# Mutating a nanobody against a Streptomyces signal peptidase

A phenylalanine at the end of a helix, with loops and charged side chains nearby, marks the site studied here on an S26 family signal peptidase from Streptomyces. All structures and outcomes below are computed, and none comes from a binding experiment.

Target: MRWTAIVVLSLAAGLVWRIRRTNLRVTVVGSSMEPGLPHGTQVFTKRVPPQQLASGDIVVLPEPGSGQLIIKRIAAVGGEPAPEPMDGDPRVPRDMVVLLGDNPSHSHDSRHFGYVPARHIRGRVVRVA

Starting nanobody: QVQLVESGGGLVQTGDSLRLSCAASGRTFSNYSMGWFRQAPGKERELVAAISGSGRRAYYADFAKGRFTISRDNAKNMLYLRMSSLKPEDTAVYYCAASEFSFPSKDEEEYAYWGQGTQVTVSS

In silico complex, binder last:
Amino acid sequence: MRWTAIVVLSLAAGLVWRIRRTNLRVTVVGSSMEPGLPHGTQVFTKRVPPQQLASGDIVVLPEPGSGQLIIKRIAAVGGEPAPEPMDGDPRVPRDMVVLLGDNPSHSHDSRHFGYVPARHIRGRVVRVA
Amino acid sequence: QVQLVESGGGLVQTGDSLRLSCAASGRTFSNYSMGWFRQAPGKERELVAAISGSGRRAYYADFAKGRFTISRDNAKNMLYLRMSSLKPEDTAVYYCAASEFSFPSKDEEEYAYWGQGTQVTVSS
């Protein structure tokens, strides 16, 4: 009834929706990625296959429990040595990642929820806006 | 993807001990944190205990500390809850649950997989 009739119109609307799903602008909220990504910093993210994720990538994903989108750095991917605080495990399990905020004292991350399945990653930061 | 089947519930007397078991199926059982929840009639479901995928971290609700022990055997794909010094207020349906993350949480919303539950009844 509202503007839904306009959305029904075309392949162009579907293309715009697809572009928006695969390339997102995200605003950093909070201090977990300081000093490099301060609160209010805007970043562009790109959806990538889990297999292309690597240590050092900055990624966005739903937070465990709350489901709110959070931003963290991949500290390790499956098969790599597991970093401290993973309880002394020798290696990260296959298909899992370790996510850490760059500002440890202000970050809720893998120190608290452990390994995260790589398939939960929604996007990788590709540039700062 | 993870199937959970509880067993070991039953009728016991105050002061008795009981061990609950949960058989889990799944390719990487050791990656999942798991927990035991309980629900008494007319009450909200509550965490009893949770354990990390590796088994090296455990969390207990206050009422469970000193009386209950959570453990897991990843080689056998089993989760256990040993309950001792049982009281009538421990009467509830006990549920096995698993999350997709490796560290335990008291937050029920983090657990994606649930068993059907097993009844524990503690008579006076």
């Amino acid at each position: 009834m509202r503007w839904t009739a306009i959305v029904v119109l075309s392949l162009a609307a579907g293309l715009v929706w697809r572009i928006r799903r695969t390339n997102l602008r995200v605003t950093v909220v909070g201090s977990s990625m300081e000093p490099g990504l301060p609160h209010g910093t805007q970043v562009f993210t790109k959806r990538v296959p889990p297999q292309q994720l690597a240590s050092g990538d900055i990624v966005v994903l739903p937070e465990p429990g709350s489901g709110q989108l959070i931003i963290k750095r991949i500290a390790a991917v499956g098969g790599e040595p597991a970093p401290e605080p993973m309880d002394g495990d020798p290696r990260v399990p296959r298909d899992m990642v370790v996510l850490l905020g760059d500002n440890p004292s202000h970050s809720h991350d893998s120190r608290h929820f452990g390994y995260v399945p790589a398939r939960h990653i929604r996007g990788r930061v590709v540039r700062v806006a | 993807q993870v199937q959970l089947v509880e067993s070991g519930g039953g009728l016991v007397q105050t002061g008795d001990s009981l061990r609950l078991s949960c058989a889990a199926s799944g390719r990487t059982f050791s990656n999942y944190s798991m927990g035991w929840f309980r629900q008494a009639p007319g009450k909200e479901r509550e965490l009893v205990a949770a354990i990390s995928g590796s088994g090296r971290r455990a969390y207990y609700a206050d009422f469970a500390k000193g009386r209950f022990t959570i453990s897991r055997d990843n080689a056998k794909n089993m989760l256990y809850l040993r309950m001792s010094s049982l009281k009538p207020e421990d009467t509830a349906v006990y549920y096995c649950a698993a999350s997709e993350f490796s560290f335990p949480s008291k937050d029920e919303e983090e657990y994606a997989y649930w068993g059907q539950g097993t009844q524990v009844t503690v008579s006076s």

Residues are numbered sequentially along each chain, not by an antibody scheme. Each trial is compared with the reference, the best design so far.

## Trial 1: glycine in place of Phe103

What happens when this CDR3 residue loses its side chain?

Prediction: The design ranks far worse. The binder's Phe103 lies against target Met86, Asp87 and Arg111 through Gly114, sharing a backbone hydrogen bond with Phe113. Glycine yields no reliable placement, probably because it removes packing and loosens the loop.

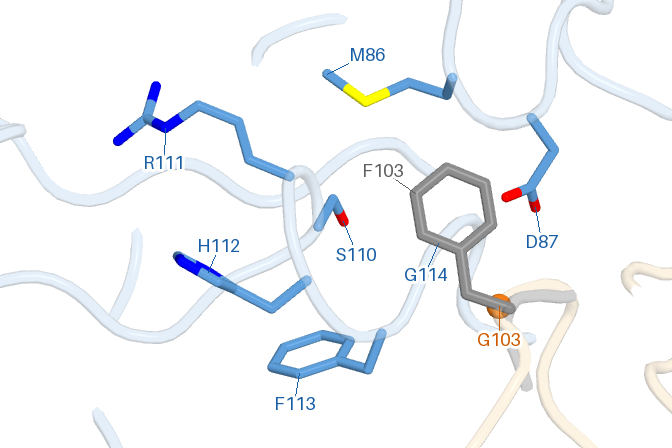
Glycine in place of Phe103 near target Phe113, with the old side chain gray, the new residue orange and target residues blue. Here and below, any dashes link polar atoms that lie close in one sampled model; a bond that most other predictions lack is treated as absent in the text.

## Trial 2: glutamate in place of Arg57

How does reversing a CDR2 charge affect the design?

Prediction: It scores far below the reference. The binder's Arg57 forms a salt bridge with target Asp87 and a hydrogen bond to the Pro85 backbone. Glutamate leaves the docking uncertain, plausibly because the two acids repel.

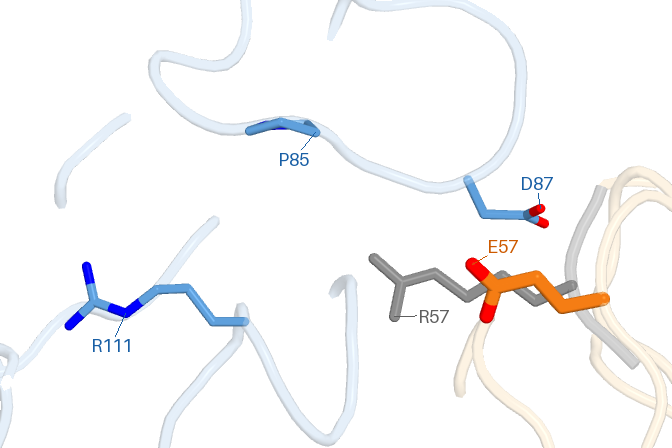
Glutamate in place of Arg57, with target Pro85, Asp87 and Arg111.

## Trial 3: lysine in place of Phe101

Does a charged chain suit this CDR3 position?

Prediction: The modelled interaction gets much weaker. The binder's Phe101 rests among target Pro64, Val116, Pro117 and His120. Lysine gives no convincing complex, suggesting that this largely nonpolar patch resists burying a charge.

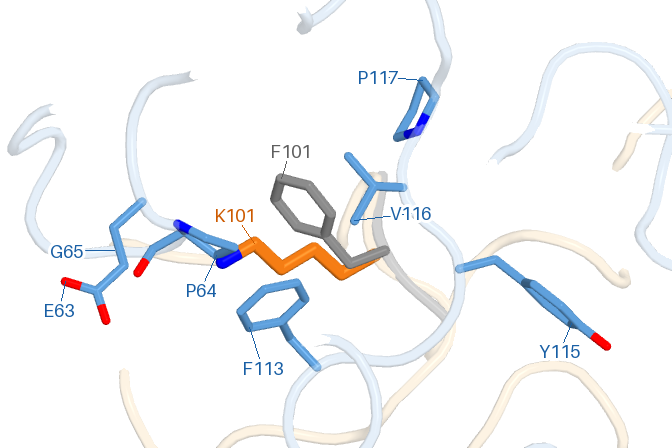
Lysine in place of Phe101, overlaid on the reference pose near target Pro64, Val116 and Pro117.

## Trial 4: tyrosine in place of Phe103

What does a hydroxyl on this ring do?

Prediction: It is expected to reduce affinity sharply. The original ring fits between target Met86 and the helix carrying Phe113, whereas the variant has no dependable pose. The hydroxyl may lack room or a partner.

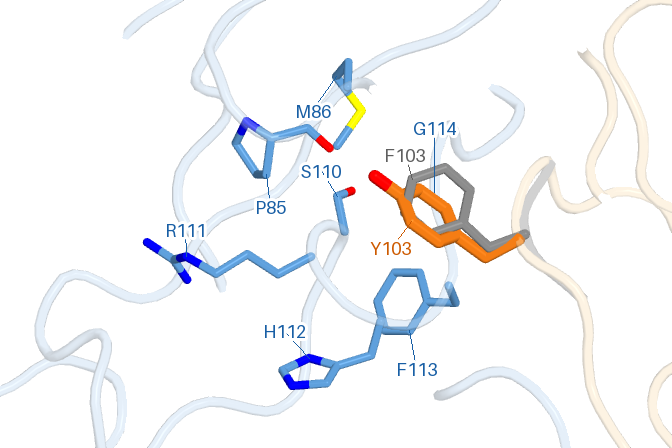
Tyrosine in place of Phe103, overlaid on the reference pose near target Met86 and Phe113.

## Trial 5: valine in place of Glu100

Can a small hydrophobic residue replace this CDR3 acid?

Prediction: Valine ranks far worse. The binder's Glu100 makes a salt bridge with target Arg119 and a hydrogen bond to His120. Valine's side chain can supply neither, which may be why the docking becomes uncertain.

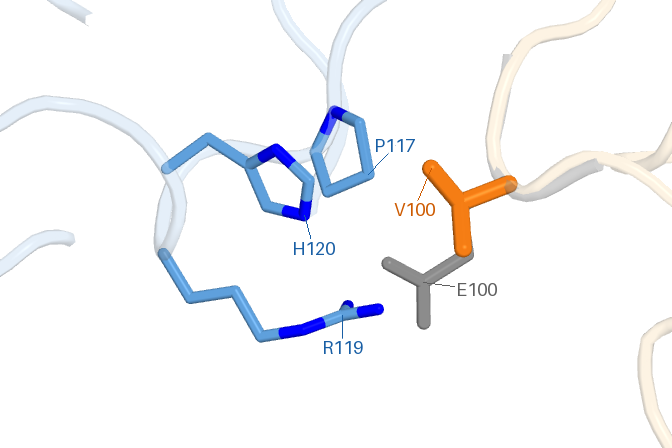
Valine in place of Glu100, overlaid on the reference pose near target Arg119 and His120.

## Trial 6: asparagine in place of Phe103

How does a small amide compare with the ring?

Prediction: It scores far below the reference, and no trustworthy complex emerges. This reference appears to depend on the ring's broad contact with target Met86 and Arg111 through Gly114.

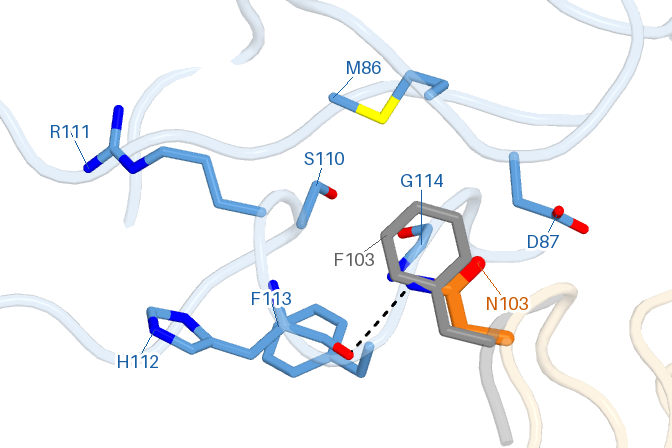
Asparagine in place of Phe103, with target Met86, His112 and Phe113.

## Trial 7: isoleucine in place of Glu100

What about a hydrophobic side chain longer than valine?

Prediction: The modelled interaction again gets much weaker, with no settled pose. Extra nonpolar surface apparently cannot replace glutamate's polar links to target Arg119 and His120.

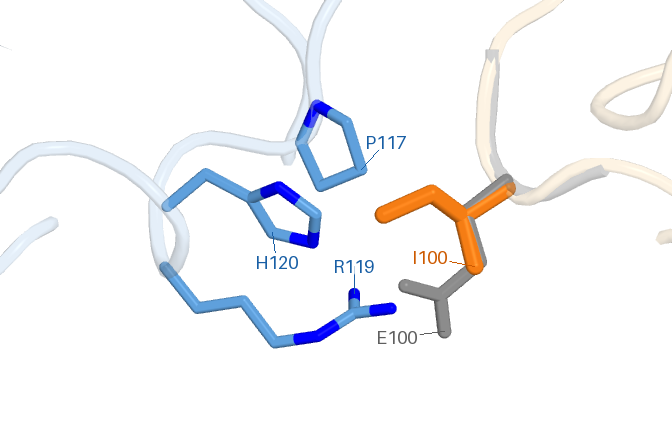
Isoleucine in place of Glu100, overlaid on the reference pose near target Pro117, Arg119 and His120.

## Trial 8: isoleucine in place of Ser102

How does a branched residue fare between the binder's two CDR3 phenylalanines?

Prediction: The mutation is predicted to be severely damaging. The binder's Ser102 sits against target Tyr115 and hydrogen bonds to its backbone. The variant cannot be placed reliably, perhaps because of added bulk, the missing hydroxyl or both.

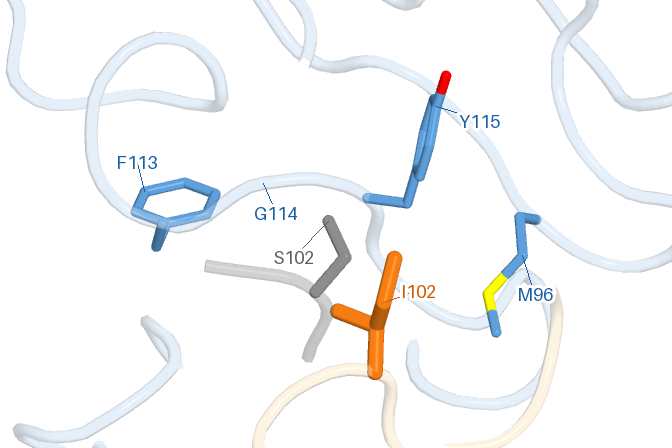
Isoleucine in place of Ser102, with target Met96 and Tyr115.

## Trial 9: tyrosine in place of Phe101

What does a hydroxyl do on this other ring?

Prediction: The design ranks better and becomes the reference. Tyrosine keeps the contacts with target Pro64, Val116, Pro117 and His120 and adds a hydrogen bond to His120. Gaining a polar partner while preserving the packing probably helps.

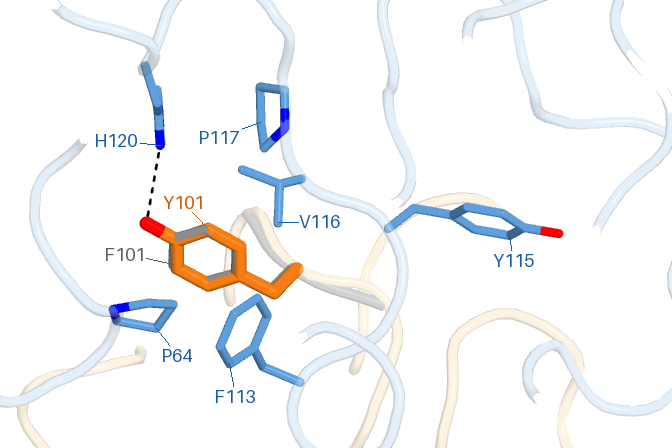
Tyrosine in place of Phe101, with target Pro64, Pro117 and His120.

## Trial 10: lysine in place of Arg57

Does the kind of positive side chain matter here?

Prediction: Lysine scores level with the reference and is not kept. It only grazes target Asp87, losing arginine's salt bridge and its bond to the Pro85 backbone. The binder's Ser54 now hydrogen bonds to Asp87 and its Arg56 leans on the same residue, which may compensate.

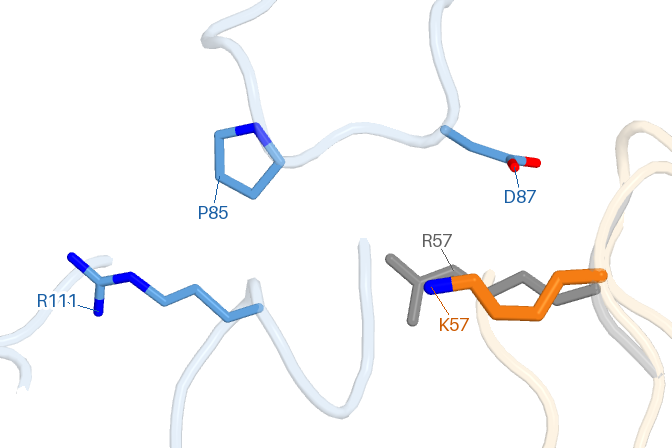
Lysine in place of Arg57, with target Pro85 and Asp87.

## Trial 11: isoleucine in place of Tyr101

Does this position need an aromatic ring?

Prediction: Isoleucine is predicted to be tolerated, ranking about the same, so tyrosine stays. Isoleucine keeps target Pro64 and trades Val116, Pro117 and His120 for Phe113, while the binder's Glu110 gains a hydrogen bond to the target's Gly65 backbone. Other nonpolar packing can apparently serve, even without the His120 bond.

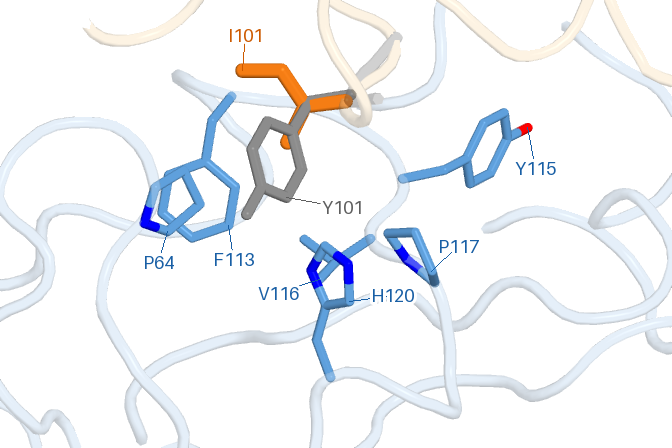
Isoleucine in place of Tyr101, with target Pro64, Phe113 and His120.

## Trial 12: tryptophan in place of Tyr101

How does a larger ring perform?

Prediction: Tryptophan ranks far worse. It touches the same target residues as tyrosine but loses the His120 hydrogen bond, and the binder's Arg27 comes close to the like charge of target Arg119. Isoleucine also lacks that bond, so bulk may be responsible, though the contacts leave the cause open.

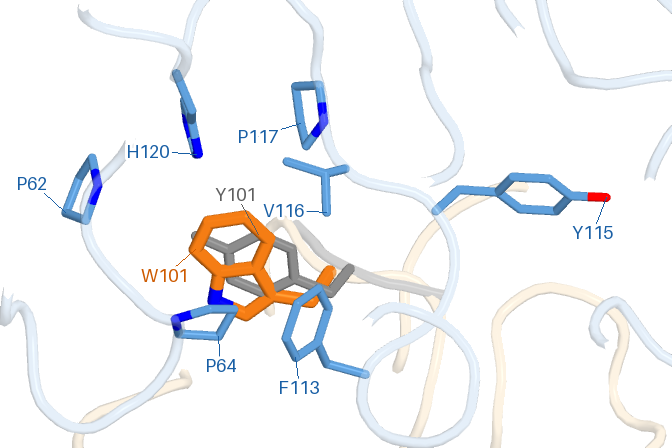
Tryptophan in place of Tyr101, with target Pro64, Val116 and His120.

## Trial 13: tyrosine in place of Glu110

What follows when a ring replaces this CDR3 acid?

Prediction: The mutation is expected to enhance affinity greatly, and this design becomes the reference. Like glutamate, tyrosine rests on target Pro64 and Gly65, but it also reaches Phe113 and hydrogen bonds to its backbone. A ring with a polar tip likely suits this uncharged surface better. The gain comes even though the binder's Glu100 loses its hydrogen bond to target His120 and binder Arg27 approaches target Arg119.

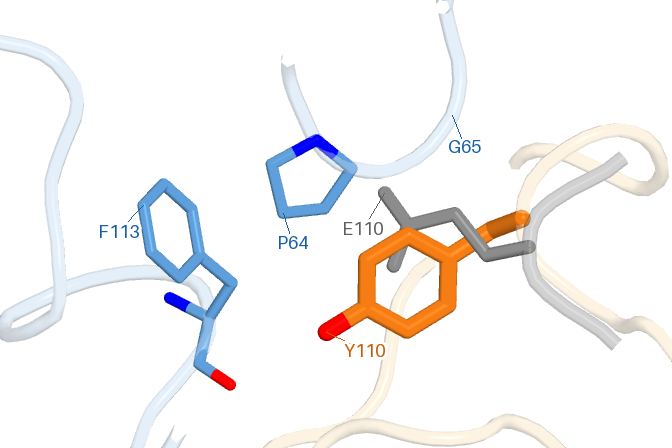
Tyrosine in place of Glu110, with target Pro64, Gly65 and Phe113.

## Trial 14: threonine in place of Ala58

Does a larger, polar residue at this CDR2 position matter?

Prediction: The ranking hardly moves, and alanine stays. Neither residue makes lasting contact with the target, which probably explains the indifference.

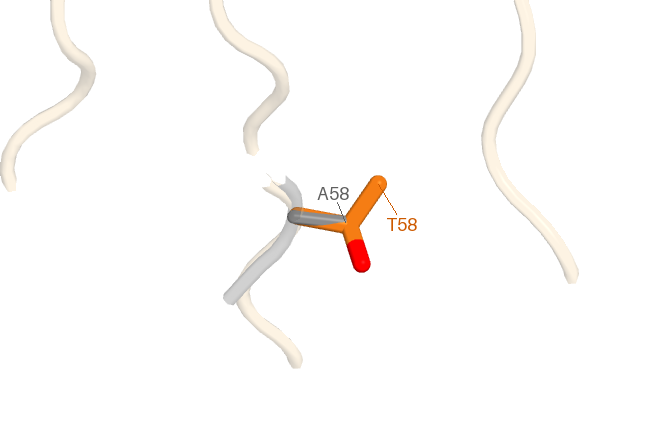
Threonine in place of Ala58, with no target residue near enough to draw.

## Trial 15: asparagine in place of Phe103

How does this mutation fare in the current reference?

Prediction: It scores about the same, and phenylalanine stays. Asparagine loses target Met86 and Arg111, holds His112 through Gly114 and the Phe113 backbone bond, and adds a hydrogen bond to the His112 backbone. The binder's Arg56 and Arg57 lose their salt bridges, while its Ser52 bonds to target Asp87 and its Tyr32 meets target Met96.

The same mutation ranks far worse in trial 6. The binder's Tyr101 and Tyr110, acquired since, may anchor the loop enough to allow it, although their shares cannot be separated.

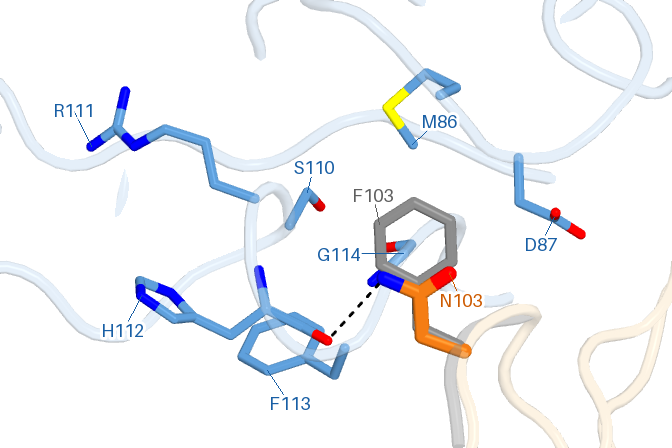
Asparagine in place of Phe103, with target His112, Phe113 and Gly114.

## Trial 16: threonine in place of Glu100

Can a neutral polar residue stand in for the acid?

Prediction: The modelled interaction gets much weaker. Glutamate pairs with target Arg119 and lies against His120, whereas threonine only brushes these and nearby residues. As with valine and isoleucine, lost charge and reach are the likely cause.

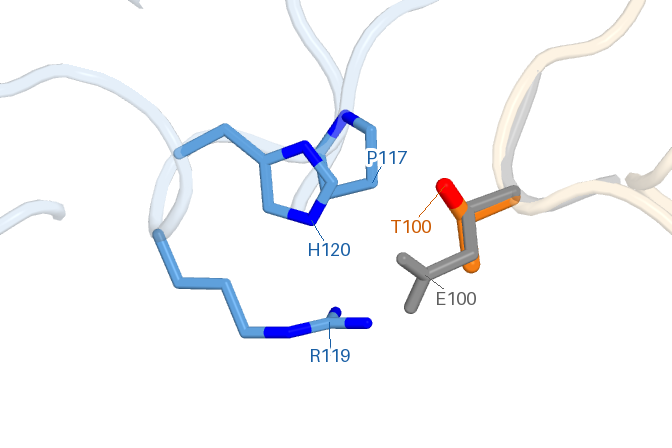
Threonine in place of Glu100, with target Pro117, Arg119 and His120.

## The final design

The best design, from trial 13, carries tyrosine in place of both Phe101 and Glu110. It ranks far better than the start, and its interface is predicted with confidence.

Final nanobody: QVQLVESGGGLVQTGDSLRLSCAASGRTFSNYSMGWFRQAPGKERELVAAISGSGRRAYYADFAKGRFTISRDNAKNMLYLRMSSLKPEDTAVYYCAASEYSFPSKDEEYYAYWGQGTQVTVSS

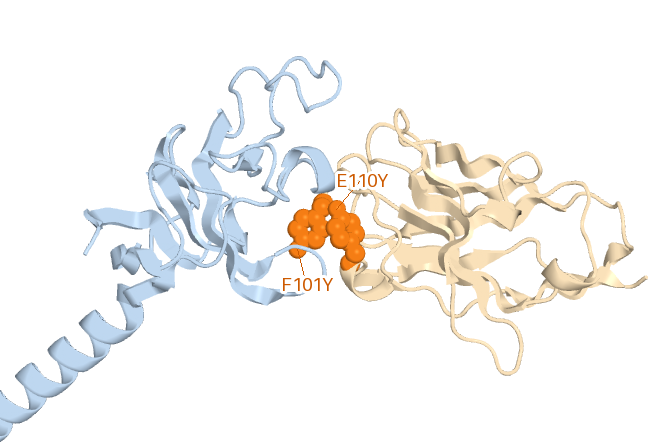
The whole final complex, with the target pale blue, the binder pale orange and the mutated side chains as orange spheres.

## What this target wants from a binder

The predictions favor an interface carried by CDR3. At binder position 110 they favor tyrosine, spanning target Pro64, Gly65 and Phe113. At 101 they favor tyrosine or isoleucine over lysine or bulky tryptophan. Position 100 does best with glutamate facing target Arg119, and poorly with neutral branched residues. At 102, small serine beside target Tyr115 is preferred to isoleucine.

Phenylalanine is the safest choice at binder position 103. Glycine, tyrosine and asparagine are all predicted to damage the starting design, with asparagine tolerated once both new tyrosines are present. In CDR2, the predictions favor arginine or lysine at 57, and avoiding an acid there opposite target Asp87.